Tuning a helical minibinder against a DUF3037 protein

An exposed phenylalanine on a strand, with a proline and a valine beside it, marks the site considered here on a DUF3037 domain-containing protein from Flavobacteriaceae. Much of the surrounding surface is charged. The binder has 65 residues and lays two helices across the site. All structures and all changes in binding come from computation, not measurement.

Target sequence: MQDKVVYEYAVIRVVPKIEREEFVNIGLILFSKRKRFIKFDYIIHEEKIKGFCNDFDIEQLEQNLQSFAKICSGTKDGGPIAQLEADEKFRWITAIKSSSIQSSRPHPGFSDDLEKTFARLYDELVK

Starting binder: NSEESEEEQEKQEKELLAEFERLYDKIYEKFMKEGKDLNGKKFLEALDELADQMQKKLKAIEDAN

A model of the two together, with the target as the first chain:
């Protein structure tokens, strides 16, 4: 039996119109400091978003989410943040307060298979 | 027997996770009500310290079983 590790996850969400206090879950980020693991994935539910705000800028949203994906993958085109440790990336992304992208609070858990845990949470919370 | 040990380990882990969630919420509530910056160094250090403590307790549970 593999030892379990602490992880934290957060749901990335879009807020199409702040005054309505509504949001759509569009991404998941999860990290474990001990495993030096971080993973981010997203799906833009365009029809839901436009249902709340017909003229929402989907292209800008996707560009912002692609930036998060580059940061988490650690590629050189992700900039200086992409070169940080997994916990620093998670805290930077989940602290973002842009006009339309927000993060849930982090939620802790224990896992012996971080990839499977990510896939389950993504399916349950984002898809 | 190993089945009883695994059941006790799972119970201890569930109890530890529930405590972890409560302490996380308390840290958030404290910093939000005091008007402190949720991106600030002290807030982030408190969360990291809690996670480290929970990792140590989780390992102690595993080692005892």
């Amino acid at each position: 039996m593999q030892d379990k590790v602490v992880y934290e996850y957060a749901v990335i969400r879009v807020v199409p119109k702040i005054e309505r206090e509504e949001f759509v879950n569009i991404g998941l980020i999860l990290f474990s400091k001990r495993k030096r693991f971080i993973k981010f994935d997203y799906i833009i539910h365009e029809e839901k978003i436009k249902g709340f705000c017909n003229d929402f800028d989907i292209e800008q949203l996707e560009q912002n989410l692609q930036s998060f994906a580059k940061i988490c993958s650690g590629t050189k085109d992700g900039g200086p943040i992409a070169q940080l440790e997994a916990d620093e990336k998670f805290r930077w992304i989940t602290a973002i307060k842009s006009s339309s992208i927000q993060s849930s609070r982090p939620h802790p858990g224990f896992s012996d298979d971080l990839e499977k845990t990510f896939a389950r949470l993504y399916d349950e919370l984002v898809k | 027997n190993s089945e009883e040990s695994e059941e006790e380990q799972e119970k201890q882990e569930k109890e530890l996770l529930a405590e972890f969630e409560r302490l996380y919420d308390k840290i958030y509530e404290k910093f939000m009500k005091e008007g402190k910056d949720l991106n600030g160094k002290k807030f982030l250090e408190a969360l990291d310290e809690l996670a480290d403590q929970m990792q140590k307790k989780l390992k102690a549970i595993e080692d005892a079983n």

Binder helix 1 runs over the target's Phe110 and Pro108 toward Arg105, while helix 2 returns from the target's Arg91 to Val6 and Lys4. Each mutant is compared with the template it was made from, the best design so far. Edits are always in the binder.

We begin with Glu13Met/Tyr24Lys, both in helix 1. Glu13 forms a salt bridge with target Lys4, while Tyr24 hydrogen-bonds to target Glu8 and rests against Pro108. The pair is computed to be unfavorable. No reliable bound arrangement emerges, so the loss of those polar pairings is only a possible cause.

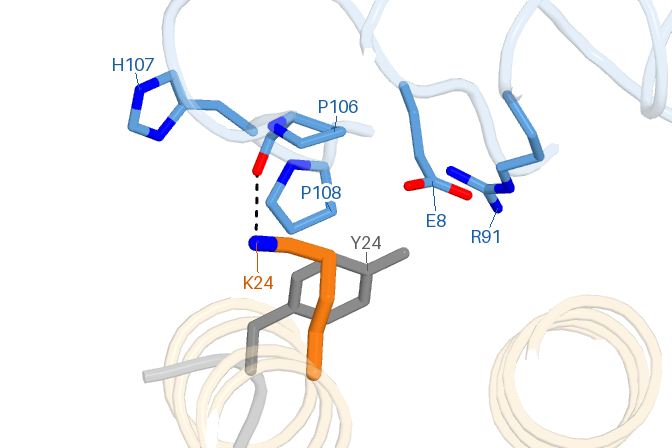
Tyr24Lys near target Glu8, Arg91 and Pro108, with the old side chain gray, the new one orange and target residues blue. The close-ups each come from a single predicted structure, whose polar contacts are dashed; the text counts only contacts that most of the models share.

In Glu13Gly/Leu16Ala/Asn39His, the same glutamate changes along with Leu16, which lies against target Phe110, and the loop residue Asn39, which meets target Ala95. The modelled interface deteriorates sharply. The binder cannot be placed with confidence, though glycine tends to destabilize helices and alanine offers an aromatic ring less surface than leucine does.

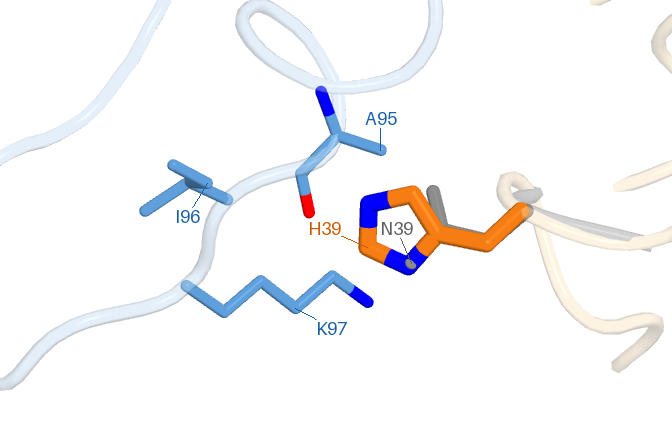
Asn39His, with the mutant superposed on the template's pose, near target Ala95, Ile96 and Lys97.

Leu17Met/Lys59Arg alters a helix 1 leucine covering target Gly109 and Phe110, and a helix 2 lysine with no lasting partner. Predicted binding is essentially unchanged, and the template stays. Met17 also reaches target Pro108, and Arg59 grazes target Asp3. One sizeable nonpolar side chain can apparently stand in for another here.

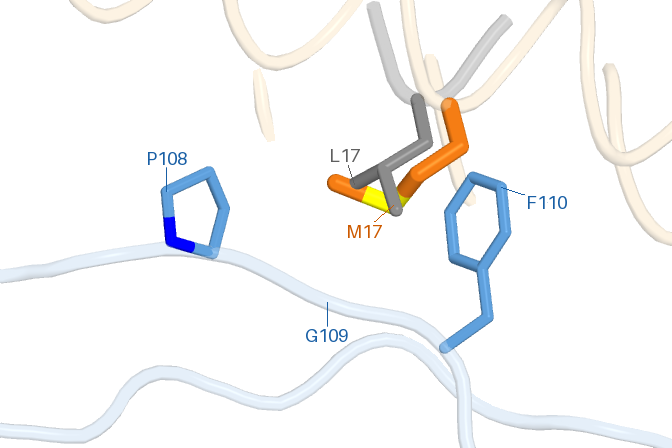
Leu17Met beside target Pro108, Gly109 and Phe110.

Leu16His/Gln55Asn takes one residue from each helix. Leu16 contacts target Phe110; Gln55 hydrogen-bonds to the backbone of target Lys4 and Val6 and leans on Arg34. This mutant is expected to reduce affinity greatly, and its pose is uncertain. Asparagine may be too short to reach that backbone, or histidine too polar beside the phenylalanine.

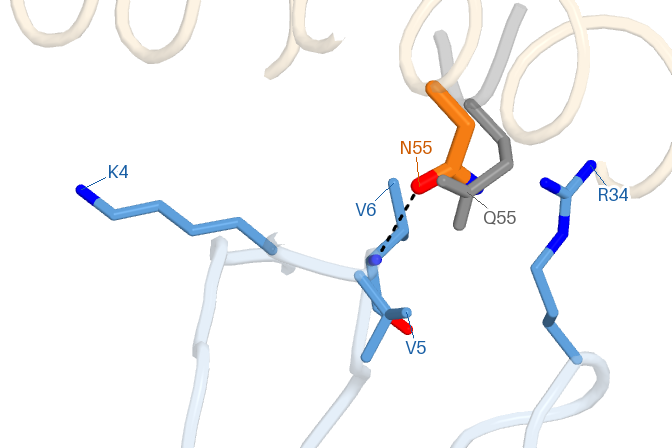
Gln55Asn with target Lys4, Val5, Val6 and Arg34.

With Glu29Asp/Asp52Tyr we move to Glu29 of helix 1, which just brushes target Arg105, and Asp52 of helix 2, which has no persistent contact. The result is computed to be strongly unfavorable. There is no trustworthy pose, and the original contacts do not explain so large an effect.

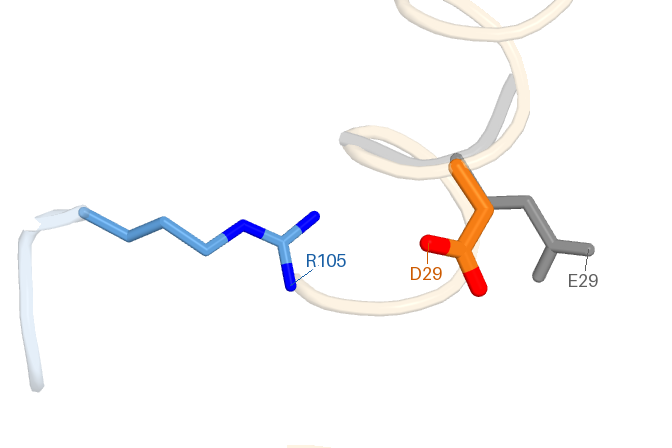
Glu29Asp near target Arg105, with the mutant superposed on the template's pose.

Glu13Asp/Asp52Ile shortens the acid paired with target Lys4 and makes the unengaged position 52 nonpolar. The modelled interface deteriorates. Yet Asp13 keeps the salt bridge and Ile52 finds no steady partner, so the contacts give no reason. Aspartate's weaker preference for helices might contribute.

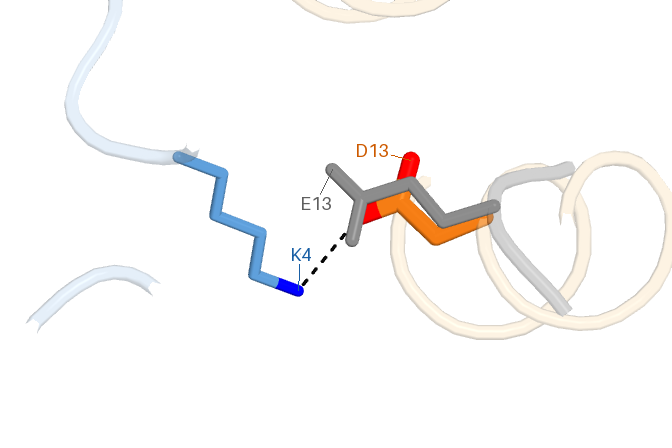
Glu13Asp opposite target Lys4.

Asp48Ser/Leu58Ile/Glu62Trp lies wholly in helix 2. Asp48 pairs with target Arg91, close to the like-charged Asp87. Leu58 touches target Lys4, Val5 and Phe110, and Glu62 hydrogen-bonds to the target's Lys4 backbone near Asp3. Together the edits are expected to reduce affinity. Ser48 hydrogen-bonds to target Lys33, Ile58 keeps only Phe110, and Trp62 lies on Asp3 and Lys4 without the backbone bond. The lost interactions probably outweigh any relief of charge repulsion.

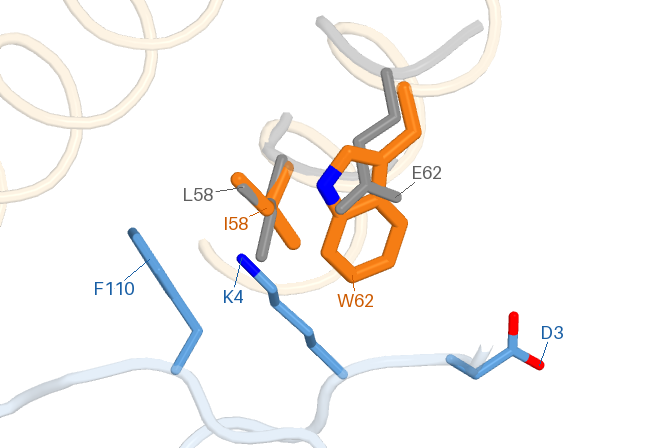
Glu62Trp and Leu58Ile with target Asp3, Lys4 and Phe110, the old binder superposed on the new pose.

Leu44Ile/Met54Leu also concerns helix 2, where Leu44 rests on target Arg91 and Met54 hardly reaches target Val6. The modelled interface improves greatly, and this mutant becomes the template. Ile44 stays on Arg91, while Leu54 engages target Val6, Pro108 and Phe110. Binder Glu21 and Tyr24 gain contacts with target Arg105, although Gln55 loses its bond to the target's Lys4 backbone. Fuller coverage of the nonpolar patch is a likely reason, but neither edit is tested alone.

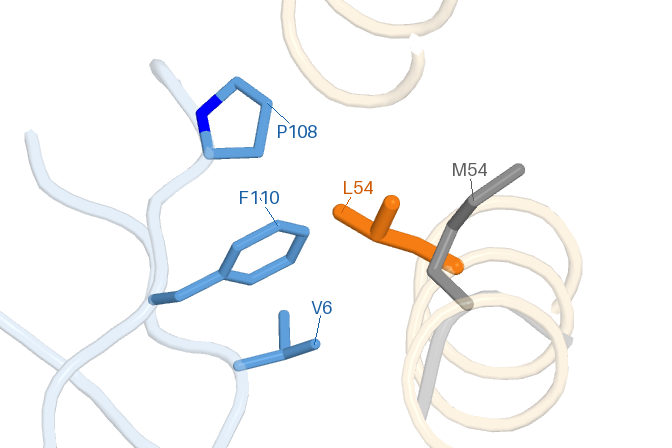
Met54Leu among target Val6, Pro108 and Phe110.

On this template, Asn39Glu/Leu58Ile changes a loop residue that skims target Arg91, Trp92 and Ala95, and the leucine contacting target Lys4 and Phe110. It is computed to be very unfavorable. Glu39 settles against Ala95, but Ile58 again misses Lys4, and the newly gained contacts with target Arg105 disappear, even as binder Gln55 recovers its backbone bond. Isoleucine, branched close to the main chain, may fit position 58 poorly.

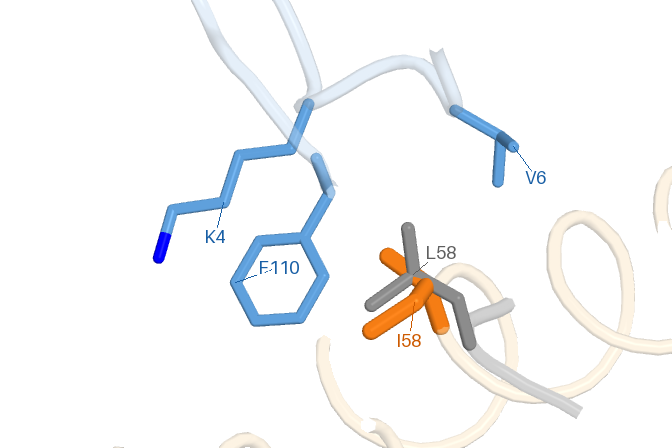
Leu58Ile beside target Lys4, Val6 and Phe110.

Tyr24Ile/Asp25Ser replaces neighbours in helix 1. Tyr24 hydrogen-bonds to target Glu8 and spreads over Arg105, Pro106 and Pro108, while binder Asp25 forms a salt bridge with that arginine. The pair is expected to reduce affinity substantially. Ile24 retains just Pro108, Ser25 offers Arg105 a neutral hydrogen bond, and binder Glu21 loses its bridge too. The arginine seems to be left short of both aromatic cover and countercharge.

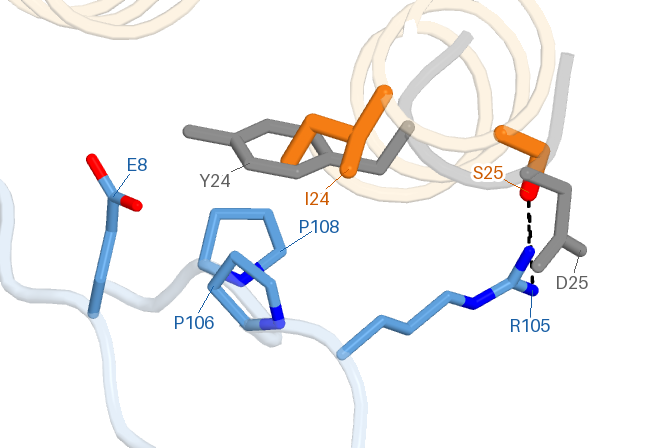
Tyr24Ile and Asp25Ser with target Glu8, Arg105, Pro106 and Pro108.

Leu17Val/Asp48Glu/Leu54Phe resizes two leucines that both contact target Pro108 and Phe110, and lengthens the acid paired with target Arg91. Here the modelled interface deteriorates severely, with no dependable placement of the binder. Valine might leave a gap, or phenylalanine might crowd the patch.

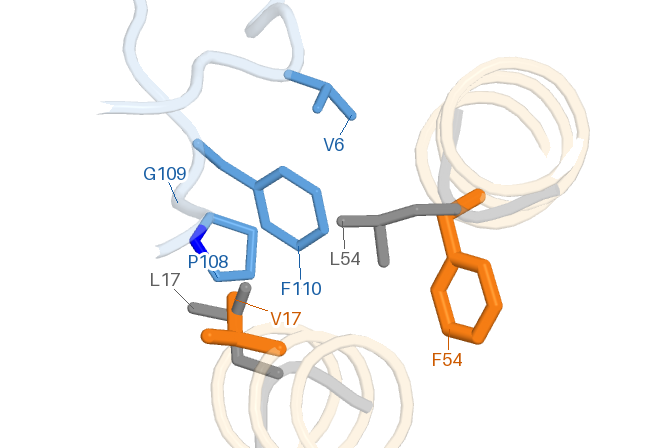
Leu17Val and Leu54Phe around target Val6, Pro108, Gly109 and Phe110.

In Leu17Ser/Glu21Ile/Asn39Ser, the outgoing leucine spans target Pro108 to Phe110, the glutamate bonds to target Arg105 and His107, and the asparagine makes light loop contacts. The combination is computed to be highly unfavorable. Ser17 touches only Phe110, Ile21 only Pro108, and Ser39 scarcely meets target Ala95. Binder Asp48 also loses its bridge to target Arg91. A small polar residue over the nonpolar patch is a plausible part of the cost.

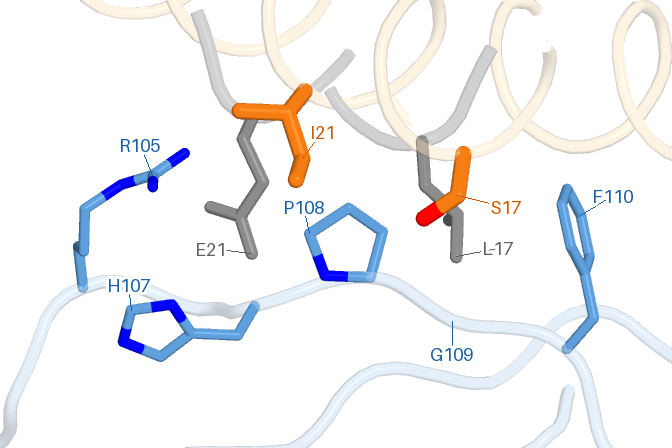
Glu21Ile and Leu17Ser along target Arg105, His107, Pro108 and Phe110.

Glu13Gln/Leu47Glu/Leu58Asn involves Glu13 and Leu58, both touching target Lys4 and Phe110, and Leu47 of helix 2, which lies along target Arg91. The modelled interface deteriorates markedly. Gln13 and Asn58 keep Phe110 but release Lys4. Glu47 gains a salt bridge to Arg91 yet sits near target Glu8, where repulsion may cancel the benefit.

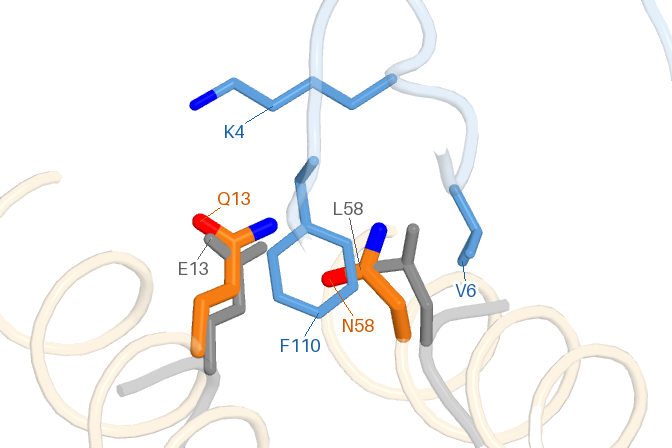
Leu58Asn and Glu13Gln near target Lys4, Val6 and Phe110.

Leu47Ile/Gln55Leu swaps the leucine on target Arg91 and the glutamine bonded to the target's Val6 backbone. This is expected to reduce affinity. Both new residues preserve the packing, but a leucine side chain cannot hydrogen-bond. Binder Glu21 and Tyr24 also lose their bonds to target Arg105 and Glu8, respectively, so missing polar interactions are the likely cause.

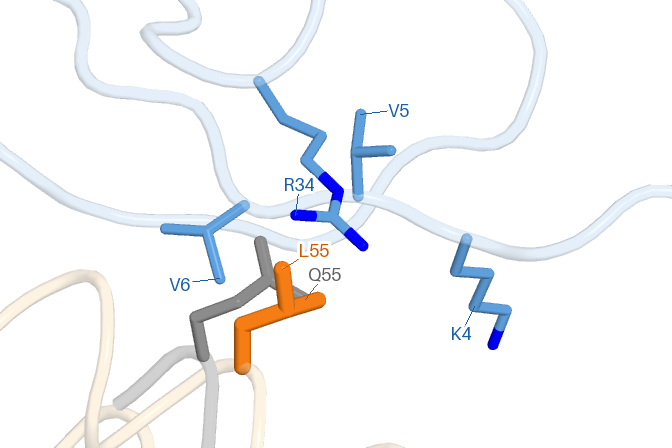
Gln55Leu with target Lys4, Val5, Val6 and Arg34.

Both residues replaced in Ile44Thr/Leu47Met sit against target Arg91. The computed effect is about neutral, and the template is kept. Thr44 and Met47 maintain that packing. Binder Glu29 takes over from Glu21 in pairing with target Arg105, and binder Asp52 finds target Lys33, so gains and losses may balance.

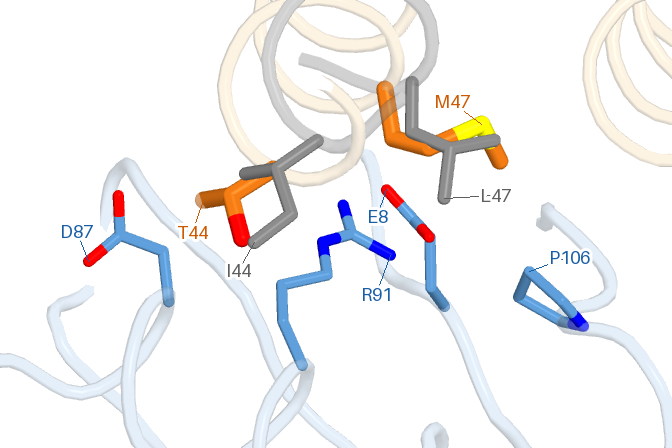
Leu47Met and Ile44Thr near target Glu8, Asp87, Arg91 and Pro106.

Asn39Ala/Lys57Arg trims the loop residue that grazes target Arg91, Trp92 and Ala95, and changes a helix 2 lysine lacking a regular partner. The modelled interface holds level, and neither edit is adopted. The new residues make no sustained contact, suggesting that the asparagine contributes little.

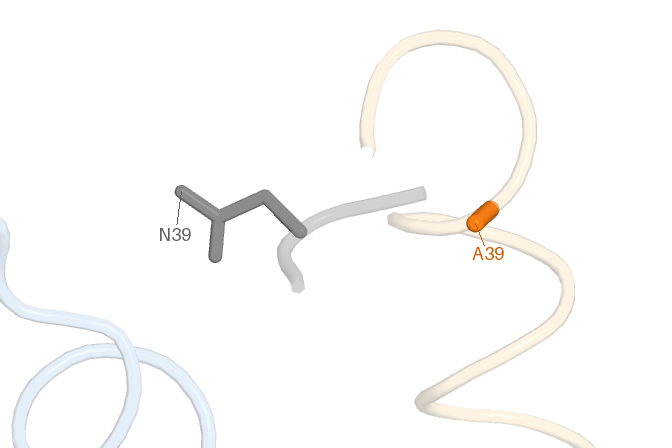
Asn39Ala, with the old binder superposed on the new pose and no target residue close enough to draw.

Glu21Ser/Asn39Ala/Leu47Met joins that loop edit to changes in the leucine on target Arg91 and the glutamate contacting target Arg105, His107 and Pro108. It is expected to enhance affinity and becomes the template. Ser21 keeps Pro108, Ala39 touches the target only lightly, and Met47 stays on Arg91. Binder Glu29 now bridges to Arg105, and binder Phe43 and Ile44 gain packing on target Arg91 and Glu88, respectively, although Tyr24 loses some packing and Asp48 its salt bridge. Ala39 and Met47 each appeared in neutral mutants, which hints at a role for Ser21, but the gain may need the combination.

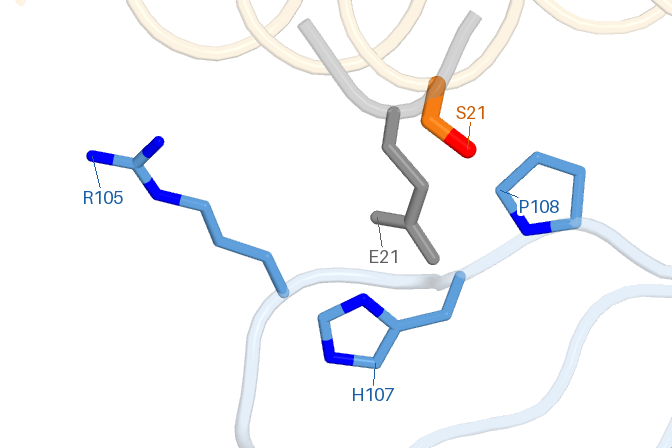
Glu21Ser beside target Arg105, His107 and Pro108.

That mutant is the best design overall, carrying Glu21Ser/Asn39Ala/Leu44Ile/Leu47Met/Met54Leu. Its interface is confidently modelled and computed to be far more favorable than the starting one.

Final binder: NSEESEEEQEKQEKELLAEFSRLYDKIYEKFMKEGKDLAGKKFIEAMDELADQLQKKLKAIEDAN

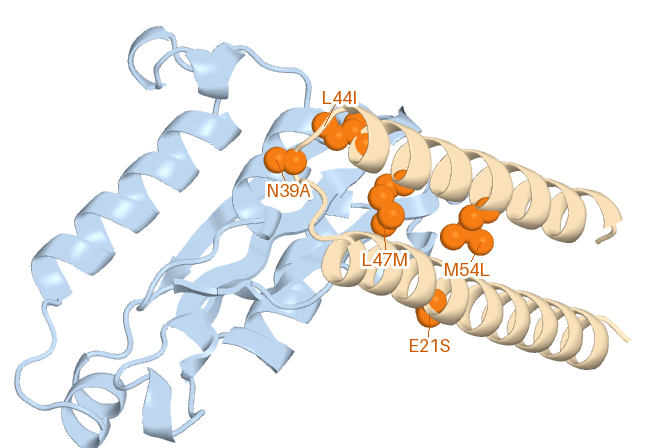
The final complex, with the target pale blue, the binder pale orange and side chains that differ from the start as orange spheres.

The predictions favor a binder that covers the target's Val6, Pro108 and Phe110 with leucines at positions 16, 17, 54 and 58, with methionine tolerated at 17. Mutants bringing small, polar, beta-branched or aromatic residues into this group fare worse, though always in company with other edits. Around that core, the models favor Glu13 paired with target Lys4, Gln55 and Glu62 hydrogen-bonded to the target backbone, Tyr24 over target Glu8 and Pro108, and Asp25, Tyr28 and Glu29 gathered around target Arg105.

Target Arg91 appears best served by uncharged packing from binder positions 43, 44 and 47, while positions 21 and 39 can be small. The predictions argue against an acid at 47, near target Glu8, and against shortening Gln55 or removing its amide. They also suggest caution with bulky residues at 52, where the aspartate looks idle at the start but pairs with target Lys33 in the final model.